Engineer: The target is a toxin from Pasteurellaceae, possibly a single domain of it: MYKLSAQALRDQEKLFRYSISQFGVQQTESYFADLKHILNLLADFPTMGTSAEYIRGGLRMHTHQSHTIYYRIKADHIFIVRILHNQMNHKRYI

The starting binder is an antibody Fv with a heavy and a light chain: VH: QVQLQESGPGLVKPSQTLSLTCSFSGFSRATREAGMGWIRQPSGKGLEWLAHIDGDNDKYYNPSLKSRLTISKDTSKNQVSLKITSVTAADTAVYFCAREIYFPNVPLSWGQGTLVTVSS VL: DIQMTQSTSSLSASVGDRVTITCRASQSIGHKLNWYQQKPGKAVKLLIYWTDLLASGVPSRFSGSGSGTDYTLTISSLQQEDFATYFCQQNYTSSKTFGQGTKLEIK

Predicted complex (target, then binder):
Amino acid sequence: MYKLSAQALRDQEKLFRYSISQFGVQQTESYFADLKHILNLLADFPTMGTSAEYIRGGLRMHTHQSHTIYYRIKADHIFIVRILHNQMNHKRYI
Amino acid sequence: QVQLQESGPGLVKPSQTLSLTCSFSGFSRATREAGMGWIRQPSGKGLEWLAHIDGDNDKYYNPSLKSRLTISKDTSKNQVSLKITSVTAADTAVYFCAREIYFPNVPLSWGQGTLVTVSS
Amino acid sequence: DIQMTQSTSSLSASVGDRVTITCRASQSIGHKLNWYQQKPGKAVKLLIYWTDLLASGVPSRFSGSGSGTDYTLTISSLQQEDFATYFCQQNYTSSKTFGQGTKLEIK
Repeated sequence: MYKLSAQALRDQEKLFRYSISQFGVQQTESYFADLKHILNLLADFPTMGTSAEYIRGGLRMHTHQSHTIYYRIKADHIFIVRILHNQMNHKRYI
Repeated sequence: QVQLQESGPGLVKPSQTLSLTCSFSGFSRATREAGMGWIRQPSGKGLEWLAHIDGDNDKYYNPSLKSRLTISKDTSKNQVSLKITSVTAADTAVYFCAREIYFPNVPLSWGQGTLVTVSS
Repeated sequence: DIQMTQSTSSLSASVGDRVTITCRASQSIGHKLNWYQQKPGKAVKLLIYWTDLLASGVPSRFSGSGSGTDYTLTISSLQQEDFATYFCQQNYTSSKTFGQGTKLEIK
């Protein structure tokens, strides 16, 4: 089980709009299906990501293709904090 | 290229269960993990969303019809099915299946539809 | 549930006209508004999703706009093949409610 923050939902919306404009519907569908698969894997195996403590206490991360998923482990789910492009300054946006 | 084909009984008697099947082909991996939904249109009326099932087998139903609807997916056969129990004449409609992507959960491709008539 | 209202049930217009079809939601839907085209004997076609994103293969004469509760579909230069019924749909809640449709008739 995973839950998206409001900011992570907006991150997905921006990514979708960008991907449609640059790569078209078919490639965007493939990328988002893979992203959903990765989010489910992180929910099933919360420790498979690595520590992002250098950004903020309790934060974990996992890189998927061009994006890094930032999340926290909760009692019964993971909480997705942000989904950021790898070329961004992540400390500035978390 | 994705293709969708509905099939159904054509005619169903009142109080019986209506069963519909959607066969889909032309898939990439992303398409198989996409959601599938059902929409209906009574003659001369607007569209009514019924249900969808996503790639994780989470199921969603129109709240006004939830007690009578069952959606299921058989990925080995590339099929999605819908059952509607206790049908009445109000369930007479053209039934469409549609493919949706995970995000933004939009029905990108629709089938041609299949007419189901509920009549004694 | 969110109610979707298309106040005009039918429109008549000529080839070449600019046509605007409106849709109002009973509450804000966060730009999660789709437009569909239905022609007799044909599969329903997605035109626009998320207010203004043009679906693959849809001519550029189609565009969408709006925010909050008020949304529009615009056809900048009507073609003979654009005779159809147009539906809006909110995709903000799980009920995914459709408008009742606007039939576009070509004079």

What is the site like?

Analyst: It is a helical surface mixing hydrophobic residues, such as Phe16, Ile20, Val25 and Phe32, with charged ones, such as Glu13, Arg17, Glu29 and Lys36. Numbering is sequential along each chain, not by an antibody scheme. All structures and binding changes here are computed predictions, not measurements.

Engineer: The first round takes heavy arginine 29 to lysine, in CDR-H1. What does the arginine touch?

Analyst: That is unknown, because the starting design has no reliable placement on the target. The replacement is predicted to be tolerated, with no gain. The placement stays uncertain, and the starting design remains the baseline.

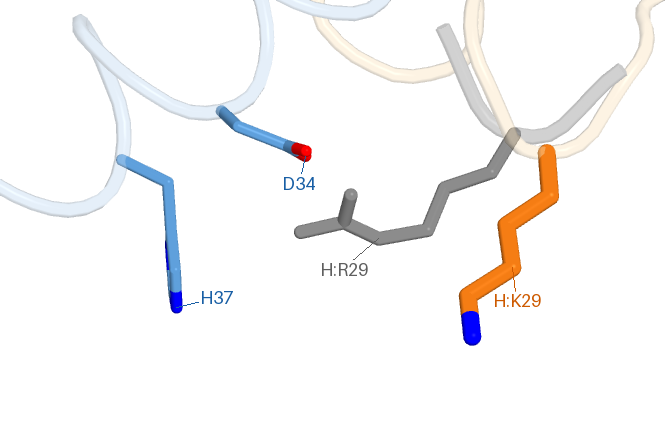
Heavy arginine 29 to lysine is shown with target Asp34 and His37, with the old side chain gray, the new one orange and target residues blue. The close-ups each come from a single predicted structure, whose polar contacts are dashed; a bond that most other predictions lack is treated as absent in the text.

Engineer: What about its neighbor, heavy alanine 30 to leucine?

Analyst: The alanine's contacts are equally unclear. This replacement is predicted to be damaging and is dropped. Neither version docks convincingly, so contacts cannot say why.

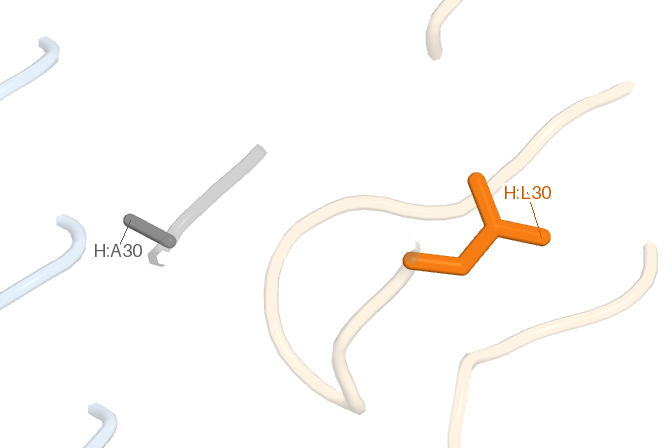
Heavy alanine 30 to leucine is shown with the old binder laid onto the new pose.

Engineer: And heavy serine 28 to threonine, in the same loop?

Analyst: The serine has no assignable partner either. Threonine is predicted to be neutral, so the baseline stands. The new side chain makes no consistent contact with the target.

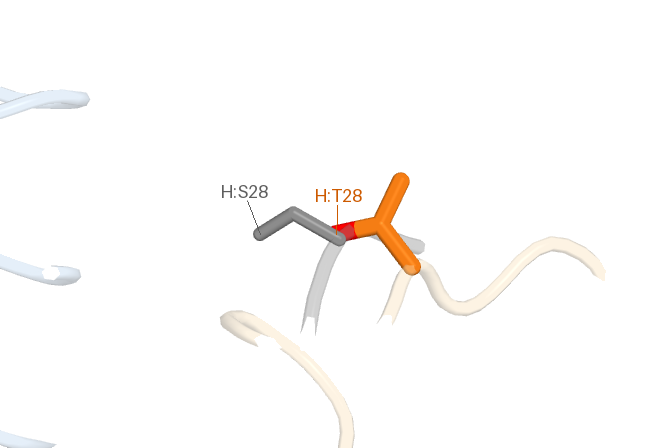
The close-up shows heavy serine 28 to threonine.

Engineer: Next is light tyrosine 49 to valine, in the framework.

Analyst: The tyrosine's contacts are also undefined. This replacement is predicted to be strongly advantageous and becomes the baseline. Val49 rests against target Phe16. A smaller, aliphatic side chain may let this hydrophobic patch settle against the antibody where the bulky tyrosine does not.

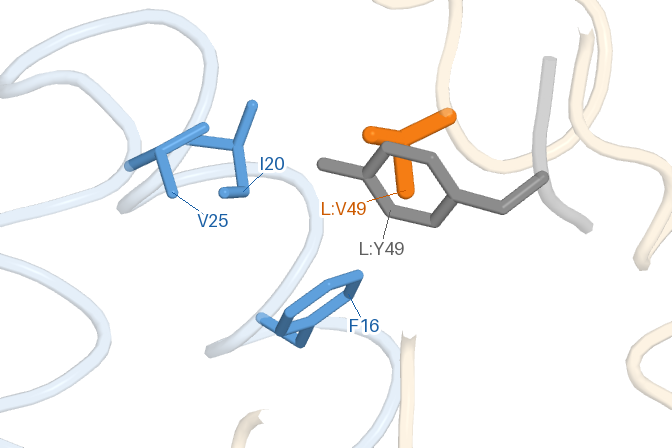
Light tyrosine 49 to valine is shown with target Phe16, Ile20 and Val25.

Engineer: How does heavy threonine 31 to leucine fare?

Analyst: This CDR-H1 threonine has no regular partner on the target. Leucine is predicted to be tolerated, without benefit, and is not kept. It finds no partner either. Elsewhere, heavy Asp56 trades its salt bridge with target Lys36 for a hydrogen bond and packing with target His37, and light Lys32 leans on target Glu13. These shifts seem to balance out.

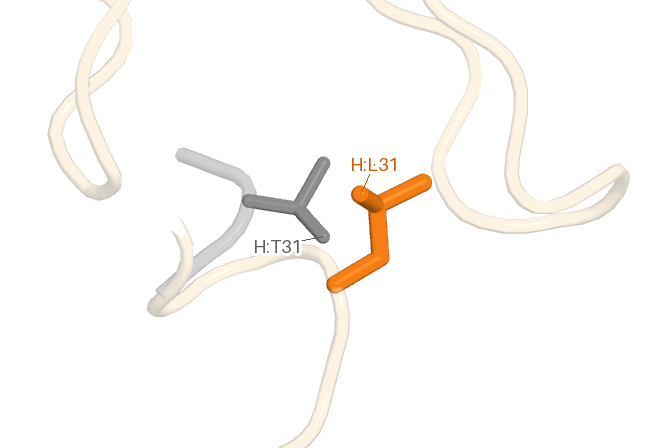
The view centers on heavy threonine 31 to leucine.

Engineer: What happens with light aspartate 52 to tyrosine, in CDR-L2?

Analyst: The aspartate forms a salt bridge with target Arg17. Replacing it is predicted to be severely damaging, so it stays. Tyrosine makes no lasting contact, and light Trp50 loses its backbone hydrogen bond to the same arginine. Heavy Tyr102 gains a hydrogen bond to target Gln12, evidently too little compensation. The negative charge probably holds Arg17 in place for both light chain contacts.

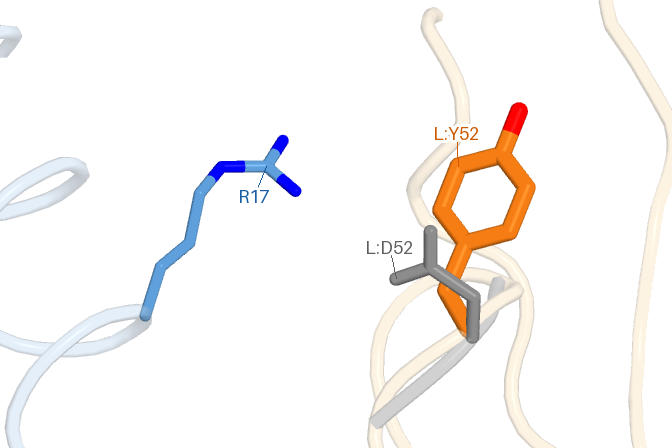
Light aspartate 52 to tyrosine appears beside target Arg17.

Engineer: And heavy tyrosine 102 to glutamate, in CDR-H3?

Analyst: The tyrosine hydrogen bonds to target Tyr2 and lies against target Phe32 and Lys36. Glutamate is predicted to be damaging and is discarded. It touches target Phe32 and Ala33, but loses the other two partners. Heavy Asp56 again swaps its Lys36 salt bridge for a hydrogen bond to target His37, while heavy Asp58 gains one to target Asn40. A charged, flexible side chain likely covers this partly nonpolar surface less well than an aromatic ring.

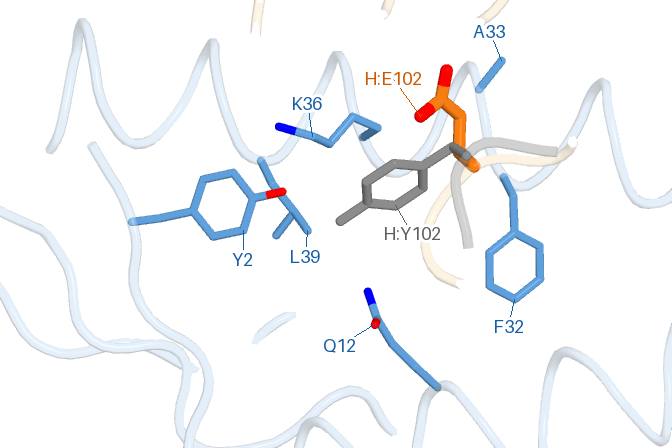
Heavy tyrosine 102 to glutamate is shown among target residues including Tyr2, Phe32, Ala33 and Lys36.

Engineer: Heavy arginine 29 to lysine comes up again, now on the current baseline.

Analyst: Here the arginine has no persistent target contact. Lysine is once more predicted to be tolerated, leaving the baseline as it is. It also stays unengaged, and it preserves the charge. Heavy Asp56 exchanges target Lys36 for His37, and light Lys32 gains packing with target Glu13, with no apparent net effect.

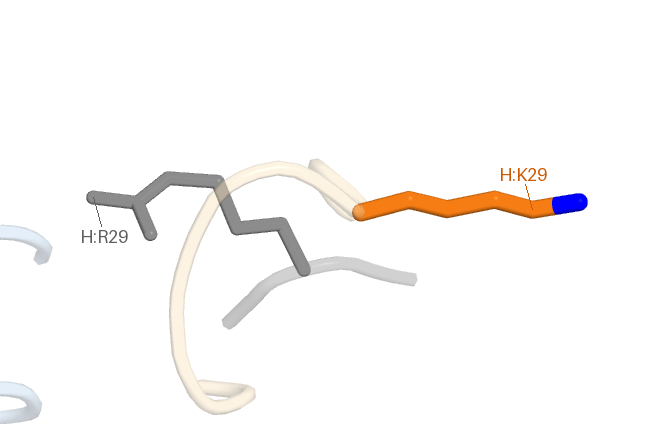
Heavy arginine 29 to lysine is drawn with the old binder superimposed on the new pose.

Engineer: What about heavy asparagine 57 to aspartate, in CDR-H2?

Analyst: The asparagine does not reliably engage the target. The replacement is predicted to be neutral and is set aside. Aspartate is just as uninvolved, so its added charge presumably has little to act on.

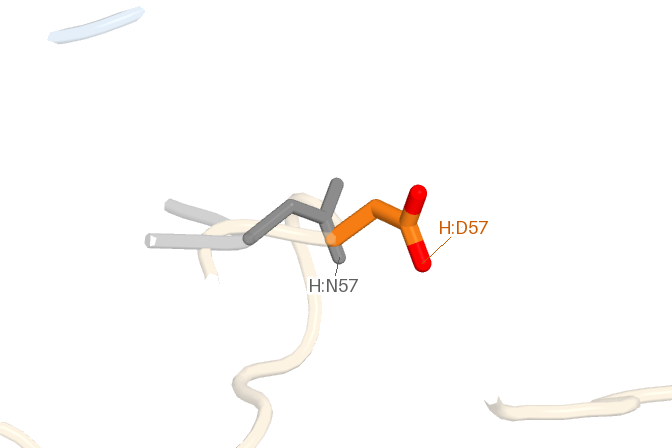
Heavy asparagine 57 to aspartate appears with the old binder overlaid on the new pose.

Engineer: Then light lysine 96 to arginine, in CDR-L3?

Analyst: The lysine lacks a stable target contact. Arginine is predicted to be damaging, so lysine remains. The arginine gains no partner, and the only new contact is between heavy Arg29 and target His37, which does not explain the decline.

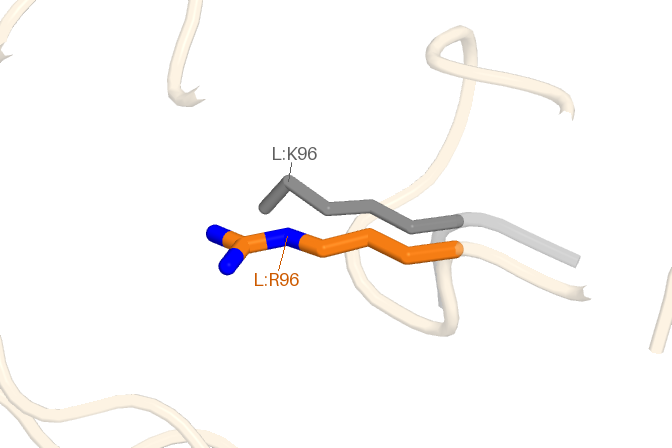
The close-up shows light lysine 96 to arginine.

Engineer: This round takes heavy proline 104 to valine, in CDR-H3.

Analyst: The proline sits against target Phe16. Valine is predicted to be advantageous and joins the baseline. It keeps that contact while its neighbors rearrange. Heavy Ile101 gains packing with target Val25, and heavy Tyr102 gains packing and a backbone hydrogen bond with target Glu29, giving up its bond to target Tyr2. Packing is lost between heavy Arg99 and target Glu29, and between heavy Phe103 and target Leu9. Proline restricts the backbone, so removing it may let the loop fit the helices better.

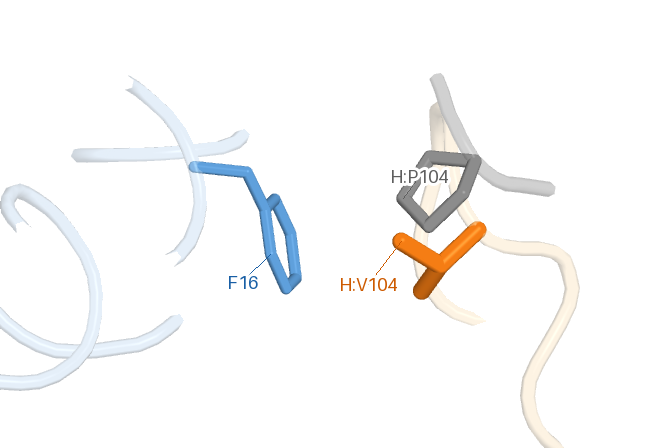
Heavy proline 104 to valine is shown with target Phe16.

Engineer: How about light threonine 93 to serine?

Analyst: This CDR-L3 threonine makes no sustained contact. Serine is predicted to be tolerated but brings no advance, and is not adopted. It has no partner either, suggesting that the lost methyl group matters little.

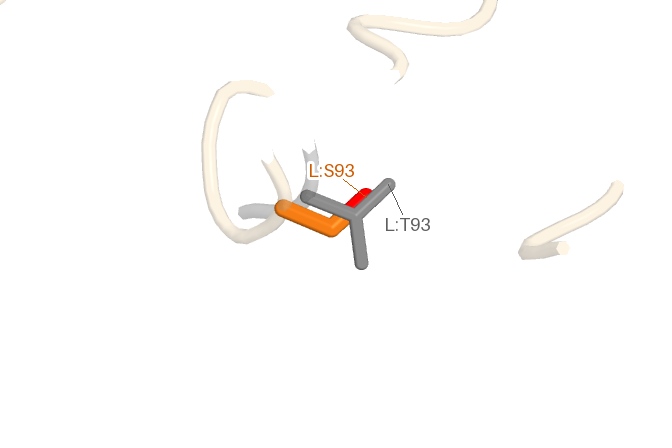
The view centers on light threonine 93 to serine.

Engineer: Now two come together: heavy leucine 108 to aspartate and light valine 49 to leucine.

Analyst: Heavy Leu108, in CDR-H3, only grazes target Val25, and in this baseline light Val49 just brushes target Phe16. The pair is predicted to be advantageous, and both carry forward. Heavy Asp108 still only skims Val25, whereas light Leu49 nestles against target Phe16 and Ile20. Leucine's longer reach plausibly fills that hydrophobic patch, but neither replacement appears alone, so the credit cannot be assigned.

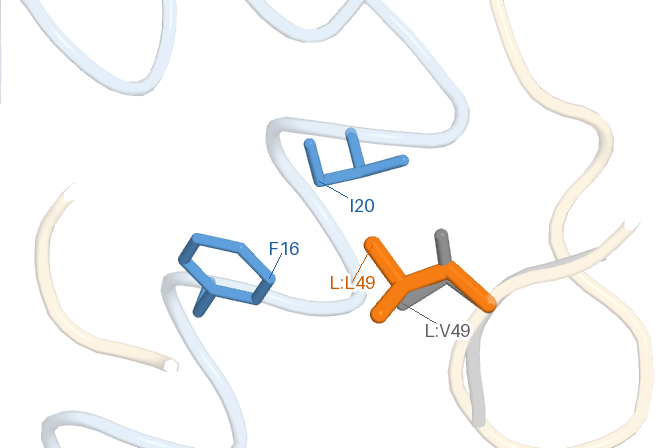
Light valine 49 to leucine appears with target Phe16 and Ile20.

Engineer: What does heavy tyrosine 102 to phenylalanine do?

Analyst: The tyrosine now lies against target Glu29, Phe32, Ala33 and Lys36, with a backbone hydrogen bond to Glu29. Removing its hydroxyl is predicted to be neutral, and the baseline keeps tyrosine. Phenylalanine retains all those contacts, which suggests that the ring and backbone do the work.

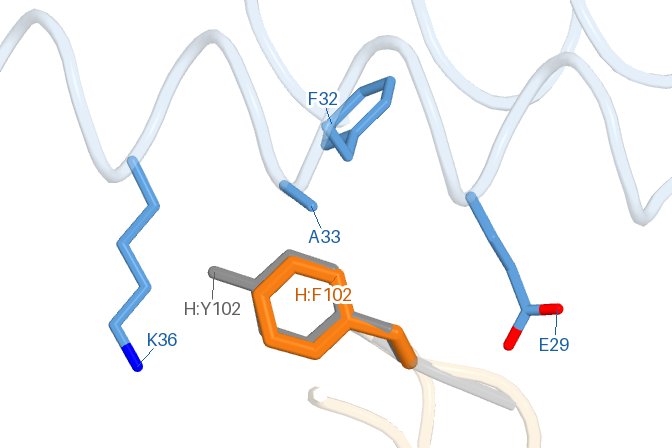
Heavy tyrosine 102 to phenylalanine is shown with target Glu29, Phe32, Ala33 and Lys36.

Engineer: And light serine 94 to threonine?

Analyst: This CDR-L3 serine has no dependable target contact. Threonine is predicted to be tolerated, with nothing gained, so serine stays. The extra methyl group apparently finds nothing on the target to touch.

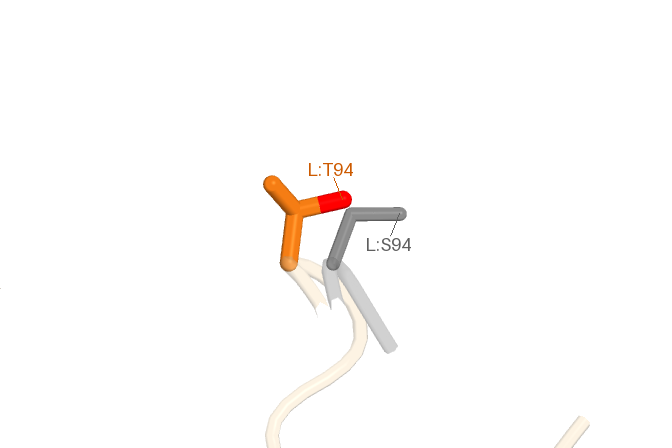
The close-up shows light serine 94 to threonine.

Engineer: Which design comes out best overall?

Analyst: The one combining light tyrosine 49 to leucine, heavy proline 104 to valine and heavy leucine 108 to aspartate. It is predicted to bind far better than the start, with a confidently modelled interface. Its sequence is: VH: QVQLQESGPGLVKPSQTLSLTCSFSGFSRATREAGMGWIRQPSGKGLEWLAHIDGDNDKYYNPSLKSRLTISKDTSKNQVSLKITSVTAADTAVYFCAREIYFVNVPDSWGQGTLVTVSS VL: DIQMTQSTSSLSASVGDRVTITCRASQSIGHKLNWYQQKPGKAVKLLILWTDLLASGVPSRFSGSGSGTDYTLTISSLQQEDFATYFCQQNYTSSKTFGQGTKLEIK

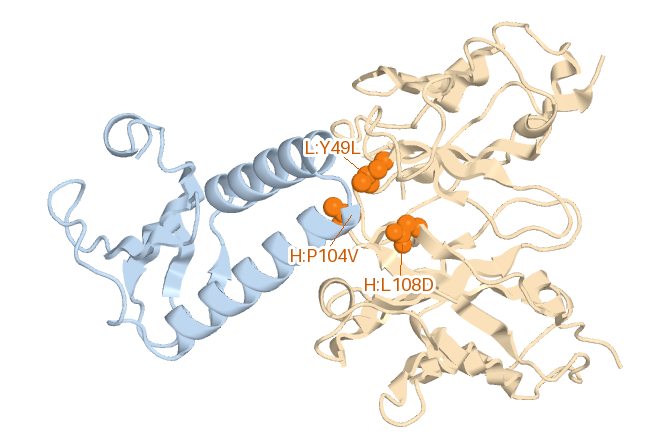
The whole final complex shows the target in pale blue, the binder in pale orange and side chains that differ from the start as orange spheres.

Engineer: So what does this target want from a binder?

Analyst: The predictions favor a hydrophobic cluster around target Phe16, built from heavy Ile101, Phe103 and Val104 with light Leu49 and Trp50. Light Leu49 and Leu53 extend it over target Ile20. They prefer an aliphatic side chain at light 49, valine over proline at heavy 104, and an aromatic ring at heavy 102 against target Phe32, Ala33 and Lys36.

Complementary charges surround that cluster. Light Asp52 pairs with target Arg17, light Lys32 with target Glu13, heavy Arg99 with target Glu29, and heavy Glu33 and Asp56 with target Lys36, though only the first pairing is directly probed by a replacement.

Replacements at positions without steady contacts bring no predicted gain. The predictions argue against tyrosine at light 49 or 52 and glutamate at heavy 102, and, for reasons the contacts leave open, against leucine at heavy 30 and arginine at light 96.